Substitutions in a nanobody against a Brassica protease domain

The surface this nanobody covers is mostly helical, with hydrophobic and aromatic side chains set among arginines, and it extends onto a short strand and the adjoining loop. It belongs to a Brassica protein containing a ubiquitin-like protease family domain. All structures and changes in binding described here are computed, and none is measured.

Target sequence: MKEVQKVYTPMIWADRHWVGLAIDFRAGHVDILDLLPSLYDEEDVQRFLRPILQMLPYLIRYLVKNNSRDLSPFTCQRRTGTYENTRSGDCGPVCAKFMELHLFGDPYPHMSGLTDGMVDKFRQQYAMEAYKTIVLPSYY

Starting nanobody: QVQLQESGGGLVQAGGSLRLSCAASGNISGLGLMGWYRQAPGKEREFVAAITSSGGTIYADSVKGRFTISRDNAKNTVYLQMNSLKPEDTAVYYCASILTGYWGQGTQVTVSS

Predicted starting complex, target first:
């Protein structure tokens, strides 16, 4: 049986750009699943992420109770080599699929292998507003 | 864009109290996960407290029991009630919209001994 120590949540930057966050509580690290990495530079990314990165150690201690975790901020890094999407309005569906693929170890078609056509199909299947709060538990 | 404006800072004697406010304005549909952070001179900005949209709260160890974070969703405002203030609480206090990465410009709190 596999125990999951990751949490997935979307995040919107500047009210216009959705990214996925893959939060690894054991590593104290956040992978950023950014479908258009040219839009913001690393200084902007750190500014957007700093509140989350600093709050997370305290959240873990609250949730796990009596955990003696280091309170240093989490680290983060944008994942590279993924499908890039420039079509307006696609951020949500692509963000959701990135987090799903990342959760299961990036199986076929991979985050690098998505296409605009696949995104059109995902959008039809998942016209759900509840996506903004998806937490995907992983166990078998 | 969302703008966050802190107010309520000032000079206070040790043991005193202050209440900080963070008013959110601009193109918003409501407050999400909000927090207070602080930065003392020569130190890195650190977490103070956070509040969820449903009212759940989390505090840094150094302020737990002395500070209370609260919110008024009708006014799009978050508060930090600071009691039993100590000189080590002296800092610039920042409001943040945690899941959007927006920061306020900060308000100075100075606690004299």
């Amino acid at each position: 049986m596999k125990e999951v120590q990751k949490v997935y949540t979307p995040m919107i930057w500047a009210d216009r750009h959705w990214v996925g966050l893959a939060i690894d509580f054991r590593a104290g690290h956040v992978d950023i699943l950014d479908l258009l990495p040219s839009l913001y530079d690393e200084e902007d990314v750190q500014r957007f992420l700093r509140p989350i990165l600093q709050m997370l150690p305290y959240l873990i201690r609250y949730l796990v109770k009596n955990n003696s975790r280091d309170l240093s901020p989490f680290t983060c890094q944008r994942r590279t080599g993924t499908y890039e999407n420039t079509r307006s309005g696609d951020c949500g569906p692509v963000c959701a699929k990135f987090m799903e693929l990342h959760l299961f170890g990036d199986p076929y078609p991979h985050m690098s292998g998505l296409t605009d056509g696949m995104v059109d199909k995902f959008r039809q299947q998942y016209a759900m507003e509840a996506y903004k709060t998806i937490v995907l538990p992983s166990y078998y | 864009q969302v703008q966050l404006q802190e107010s309520g800072g000032g000079l206070v004697q040790a043991g005193g109290s202050l209440r900080l406010s963070c008013a959110a304005s601009g193109n918003i549909s409501g407050l999400g996960l909000m927090g207070w952070y602080r930065q003392a001179p020569g130190k890195e900005r650190e977490f103070v407290a956070a509040i969820t949209s449903s009212g759940g709260t989390i505090y840094a160890d150094s302020v737990k029991g002395r500070f209370t974070i609260s919110r008024d969703n009708a006014k799009n405002t978050v508060y930090l009630q600071m009691n039993s203030l100590k000189p080590e609480d002296t800092a610039v206090y920042y409001c943040a919209s945690i899941l959007t990465g927006y920061w306020g410009q900060g308000t100075q709190v100075t606690v004299s001994s």

Numbering is sequential along each chain and follows no antibody scheme. At the start, binder Y37, A96, I98 and W103 gather around target P51. Binder F47 rests on target M55 and Y58, and binder D61 forms a salt bridge with target R61. Every substitution is made in the binder, and each variant is built from and compared with the template, the best design so far.

Binder S29, in CDR1, has no steady contact with the target. If we introduce S29F, does predicted binding go down?

Result: No, it holds steady. The new ring lies against target Y139 and Y140, while binder L99 loses its contact with target I52. The gain and loss may offset each other, and the starting design remains the template.

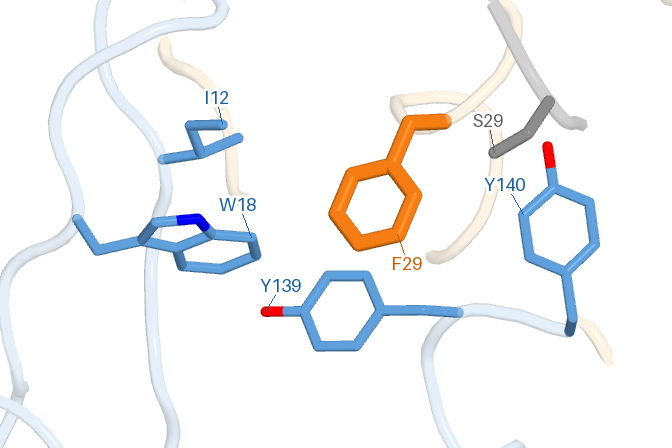
S29F near target I12, W18, Y139 and Y140, with the old binder overlaid on the new pose, the old side chain gray, the new one orange and target residues blue. The close-ups each come from a single predicted structure, whose polar contacts are dashed; the discussion ignores those that don't recur across predictions.

Binder T100, in CDR3, only grazes target M11, I12 and F48. Would T100A be expected to bind any differently from the template?

Result: No, essentially no differently. Alanine just reaches target I12. Binder E44 gains a salt bridge to target R50, while binder A96 and W103 lose their packing against target P51 and R50, respectively. Threonine stays, though it appears to contribute little.

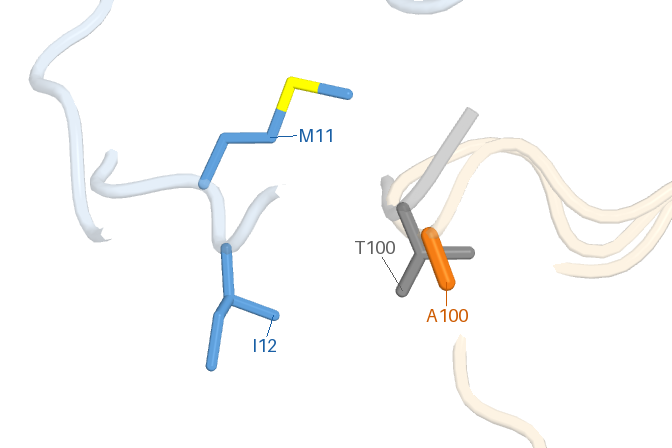
T100A beside target M11 and I12.

Binder I58, in CDR2, sits against target Y58 and L59. How does I58T alter predicted recognition of the target?

Result: Recognition worsens, and isoleucine stays. The variant cannot be placed reliably on the target, so its contacts are unknown. A plausible reason for the decline is that a smaller side chain bearing a hydroxyl suits this hydrophobic patch poorly.

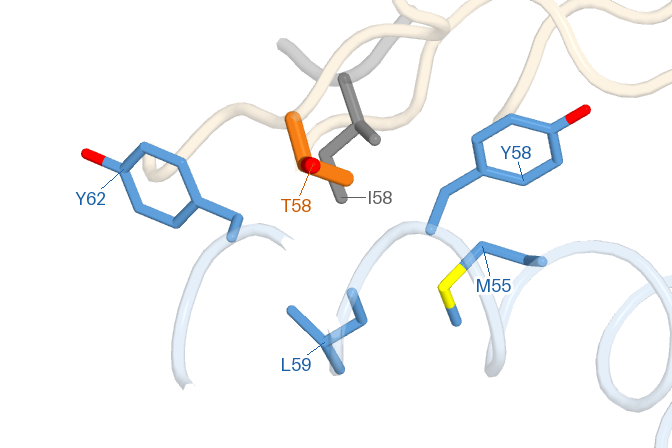
I58T with target M55, Y58, L59 and Y62.

Binder N27, in CDR1, makes no lasting contact with the target. How would you characterise the predicted outcome of N27Q?

Result: Unchanged binding. Glutamine makes no lasting contact either, so lengthening this amide side chain probably changes nothing the target encounters. The substitution is set aside.

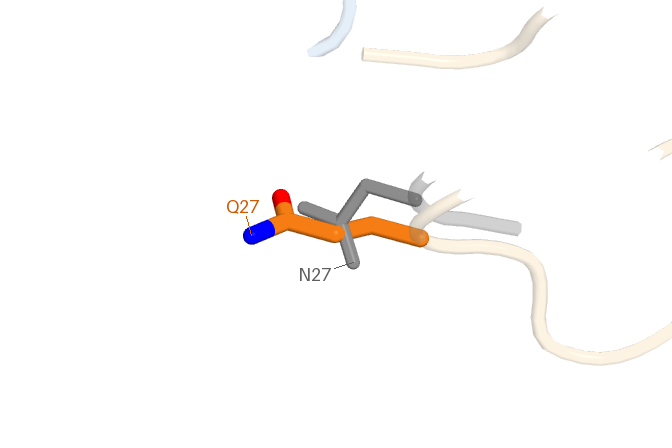
N27Q, with no target residue near enough to draw.

Binder L99, in CDR3, leans on target I52. If we introduce L99V, does modelled binding weaken?

Result: No, it stays about level, and the template is retained. The shorter valine only brushes target M11 and I52. Elsewhere, binder L33 now meets target M55 and binder I58 meets target Y62, which may compensate.

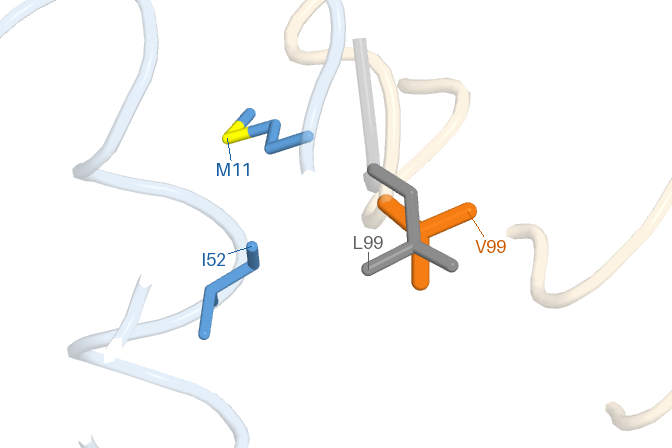
L99V beside target M11 and I52.

Binder L33, in CDR1, has only marginal contact with target M55. Would L33P bind any differently from the template?

Result: Yes, it is predicted to bind more strongly, and this variant becomes the template. Proline has no steady target contact, so the contacts do not explain the gain. Its ring restricts the backbone and might favor a useful loop shape.

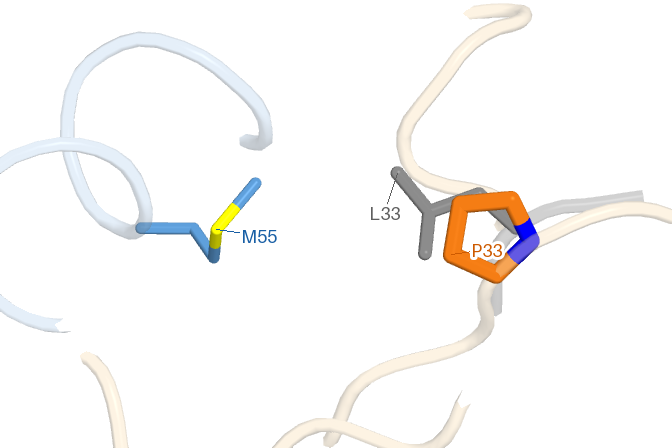
L33P near target M55.

Binder Y59, in CDR2, skims target Y58 and R61, while binder G101, in CDR3, skims target M11, R47, F48 and P51. How does Y59V/G101A alter modelled recognition?

Result: Recognition worsens, and neither substitution is kept. Alanine settles against target F48, but valine makes no steady contact. Binder A96 leaves target P51, and binder W103 loses its hydrogen bond to the backbone of target R47. These losses may outweigh any relief from binder R45 moving away from the like-charged target R50. The effects of the two substitutions cannot be separated.

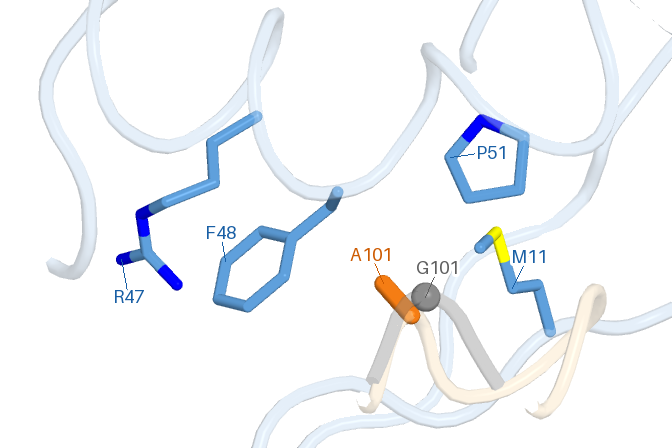
G101A with target M11, R47, F48 and P51.

Binder G32, in CDR1, has no stable contact with the target. What best describes the predicted outcome of G32E?

Result: Improved binding, and G32E joins L33P in the template. Glutamate also lacks a stable contact. Binder Y102 gains packing against target A14 and loses a hydrogen bond to target D15, while binder W103 gains packing against target R47. The benefit may be indirect, perhaps because replacing glycine limits loop flexibility.

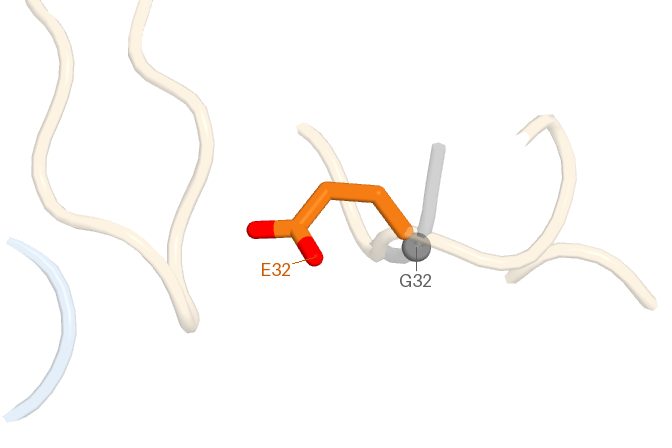
G32E, with no target residue within drawing range.

Binder G56, in CDR2, does not consistently touch the target. If we introduce G56N, does computed binding drop?

Result: No, it holds steady, and glycine stays. Asparagine finds no consistent partner. Binder L99 picks up a contact with target I52, apparently with little effect.

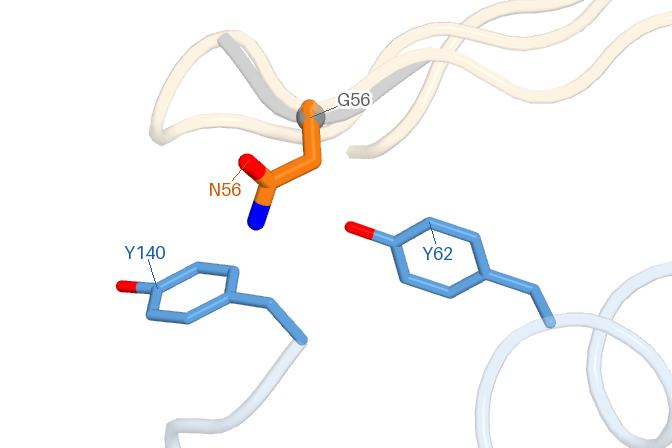
G56N with target Y62 and Y140.

In the current template, binder I58 contacts target Y58, L59 and Y62, and binder G101 lightly touches target M11, R47, F48 and P51. Would I58L/G101P bind any differently?

Result: Yes, more strongly in the prediction, and both substitutions enter the template. Leucine keeps the contacts of isoleucine and adds target M55, while proline nestles against target M11, W13 and F48. Binder A50 also meets target M55, and the backbone of binder Y59 forms a hydrogen bond to target R61. Better filling of two hydrophobic patches is the likely reason, though this variant cannot divide the credit.

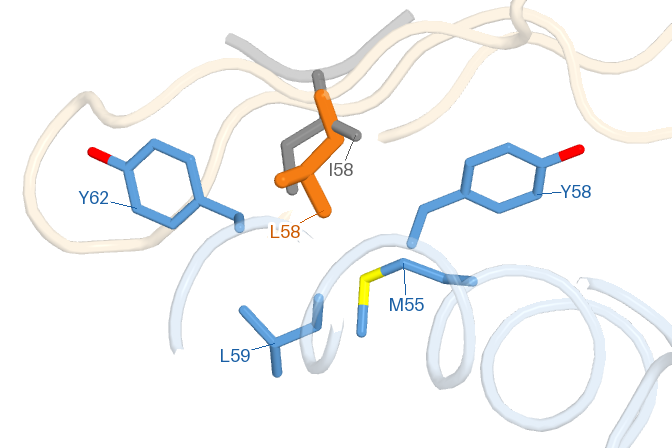
I58L among target M55, Y58, L59 and Y62.

Binder L58 now spans target M55, Y58, L59 and Y62, and binder S97, in CDR3, just reaches target P51. How does L58F/S97G change predicted recognition?

Result: Recognition worsens, so the template stands. Phenylalanine retains only target L59 and Y62, and the backbone hydrogen bond from binder Y59 to target R61 disappears. Glycine still grazes target P51. The ring may fit less well than leucine, but a more flexible CDR3 could also contribute.

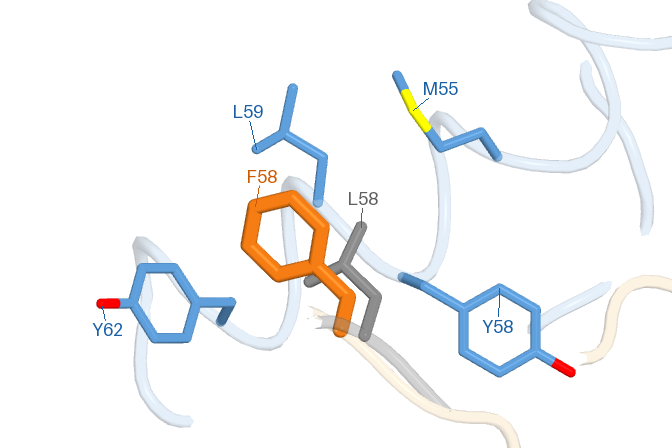
L58F with target M55, Y58, L59 and Y62.

Binder T52, in CDR2, brushes target L59, and binder P101 lies against target M11, W13 and F48. How would you characterise the computed outcome of T52S/P101G?

Result: Greatly impaired binding, and the pair is discarded. Serine has no steady contact, and glycine only skims target M11, R47 and F48. Binder A50 loses target M55, and binder Y59 loses its hydrogen bond to target R61. Removing the packing and rigidity of proline is a likely cause, although T52S is not tested alone.

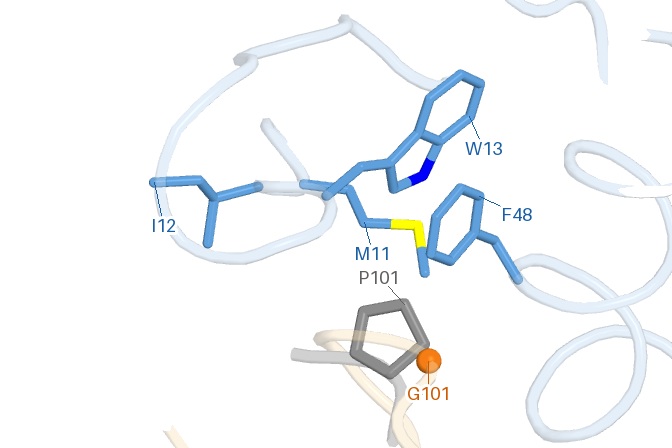
P101G with target M11, I12, W13 and F48.

Binder Y59 uses its backbone to hydrogen-bond with target R61. If we introduce Y59F, does predicted binding fall?

Result: No, it remains about the same, and tyrosine stays. Phenylalanine makes the same bond, as one might expect of a backbone interaction. The tyrosine hydroxyl therefore seems dispensable.

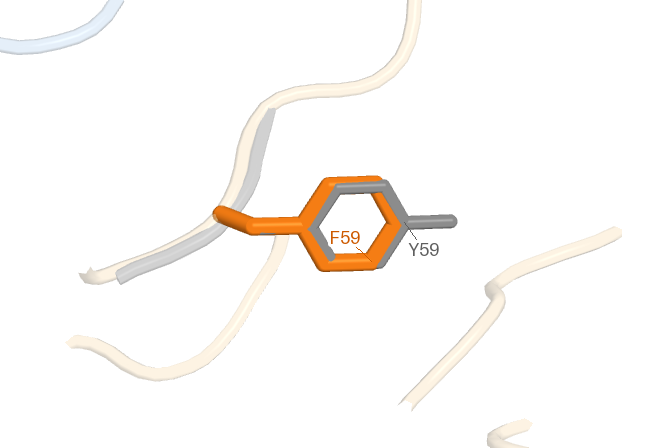
Y59F, with no target residue close enough to show.

Binder T52 lies at the edge of target L59, while binder L58 covers target M55, Y58, L59 and Y62. Would T52S/L58V be expected to bind any differently from the template?

Result: Yes, more weakly, and neither substitution is carried forward. Serine has no lasting contact, valine no longer packs against target M55, and binder Y59 loses its bond to target R61. Binder F47 gains contact with target Q54 and binder Y102 a hydrogen bond to target D15, evidently without making up the difference. Valine may be too short, though serine could share responsibility.

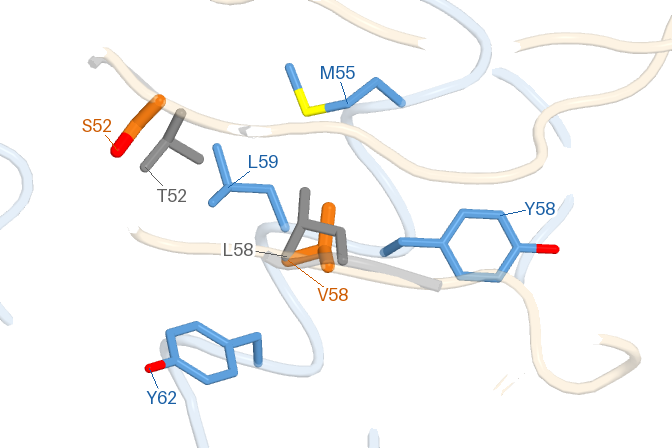
T52S/L58V with target M55, Y58, L59 and Y62.

Binder T57, in CDR2, makes glancing contact with target Y62. How does T57I affect modelled recognition?

Result: Recognition is unchanged, as is the template. Isoleucine touches target Y62 just as lightly, suggesting that extra hydrophobic surface offers little where it is not buried.

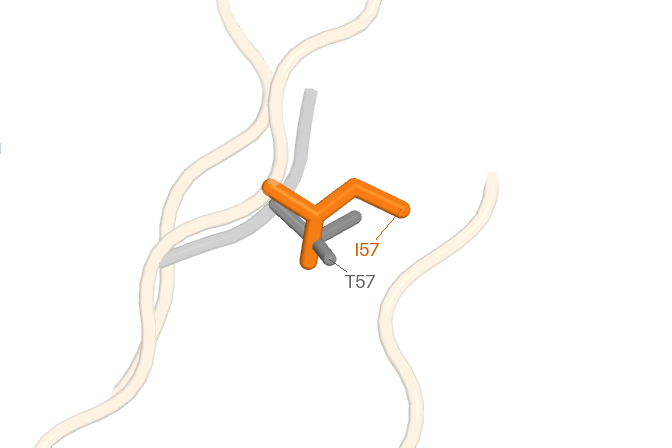
T57I, with no target residue near enough to be included.

Binder L58 rests on target M55, Y58, L59 and Y62, and binder T100 grazes target I12. What best describes the predicted outcome of L58V/T100M?

Result: Greatly impaired binding, so the template is kept. Methionine packs against target I12, but valine holds only target L59 and Y62. Binder Y59 and W103 lose their hydrogen bonds to target R61 and R47, respectively, and binder A96 leaves target P51. Binder F47 and Y102 again gain contacts with target Q54 and D15. Both variants containing L58V fare poorly, which casts suspicion on valine, and the longer methionine may additionally displace CDR3.

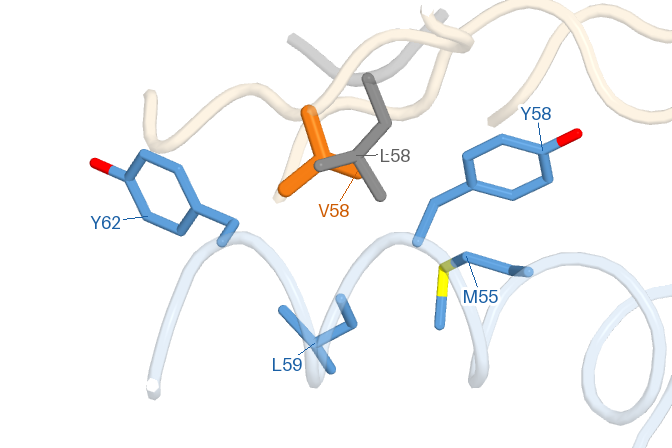
L58V beside target M55, Y58, L59 and Y62.

Binder T52 has only a faint contact with target L59. If we introduce T52L, does computed binding go down?

Result: No, it holds steady, and threonine stays. Leucine makes fuller contact with target L59 and reaches target Y62. The contacts do not explain why this added packing brings no gain.

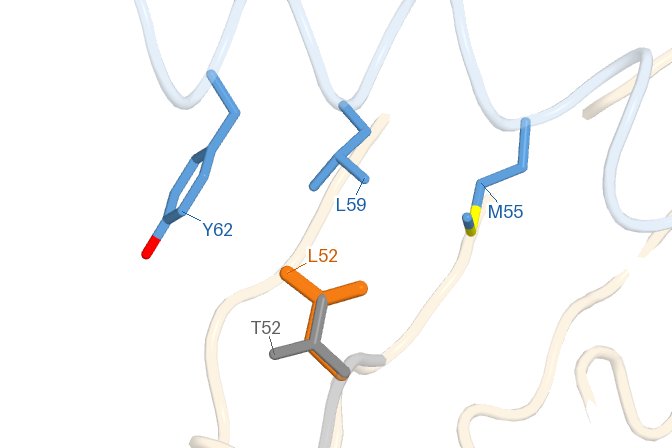
T52L with target M55, L59 and Y62.

Binder P101 fits against target M11, W13 and F48. Would P101F bind any differently from the template?

Result: Yes, it is predicted to bind more weakly, and proline stays. Phenylalanine lies against target R47 and F48, giving up target M11 and W13. Binder Q1 gains contact with target D15, and target I12 gains a backbone hydrogen bond with binder L99 and packing with binder T100. Binder Y37 loses target Q54, binder Y59 loses its bond to target R61, and binder R45 moves away from target R50. Such scattered changes suggest that the large ring shifts the binder, whereas compact proline fits the site.

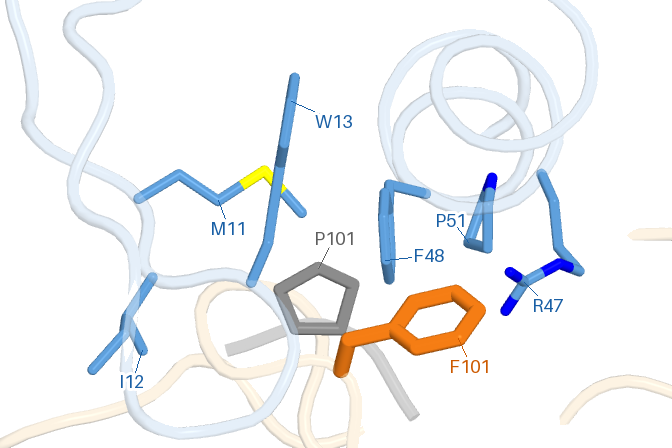
P101F with target M11, I12, W13, R47, F48 and P51.

The best design overall is L33P/G32E/I58L/G101P. It is predicted to bind far better than the starting nanobody, and its interface is modelled with confidence.

Final nanobody: QVQLQESGGGLVQAGGSLRLSCAASGNISGLEPMGWYRQAPGKEREFVAAITSSGGTLYADSVKGRFTISRDNAKNTVYLQMNSLKPEDTAVYYCASILTPYWGQGTQVTVSS

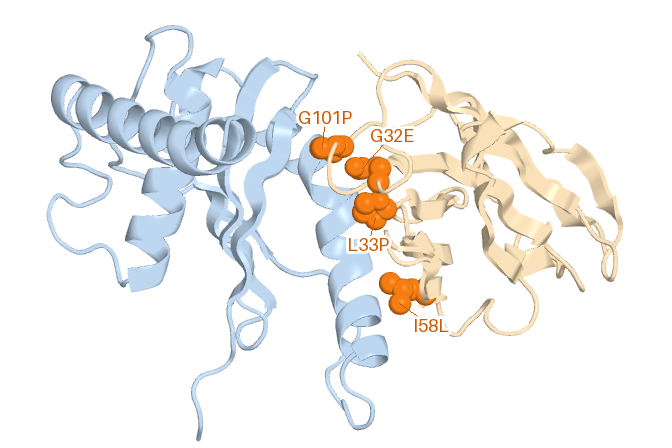
The whole final complex, with the target pale blue, the binder pale orange and side chains that differ from the start as orange spheres.

The predictions favor a binder that covers the target's helical surface with hydrophobic and aromatic side chains. Binder Y37, A96, I98 and W103 surround target P51, while binder F47, A50, L58 and I98 share target M55. Polar contacts accompany this core: binder Y37 and W103 hydrogen-bond to the target backbone, and target R61 engages both the acidic side chain of binder D61 and the backbone of binder Y59.

At binder position 58 they favor leucine, which spans target M55, Y58, L59 and Y62. Threonine is disfavored there, as are variants carrying valine or phenylalanine, although those also contain a second substitution. At binder position 101 they favor compact, rigid proline against target M11, W13 and F48. Phenylalanine is best avoided there, and probably glycine too. In CDR1 they favor binder E32 and P33, possibly for their effect on loop shape.

Added hydrophobic bulk at binder positions 29, 52 and 57 brings no predicted benefit. What the predictions reward is a close fit to the patches around target M55 and F48 that leaves the neighboring hydrogen bonds intact.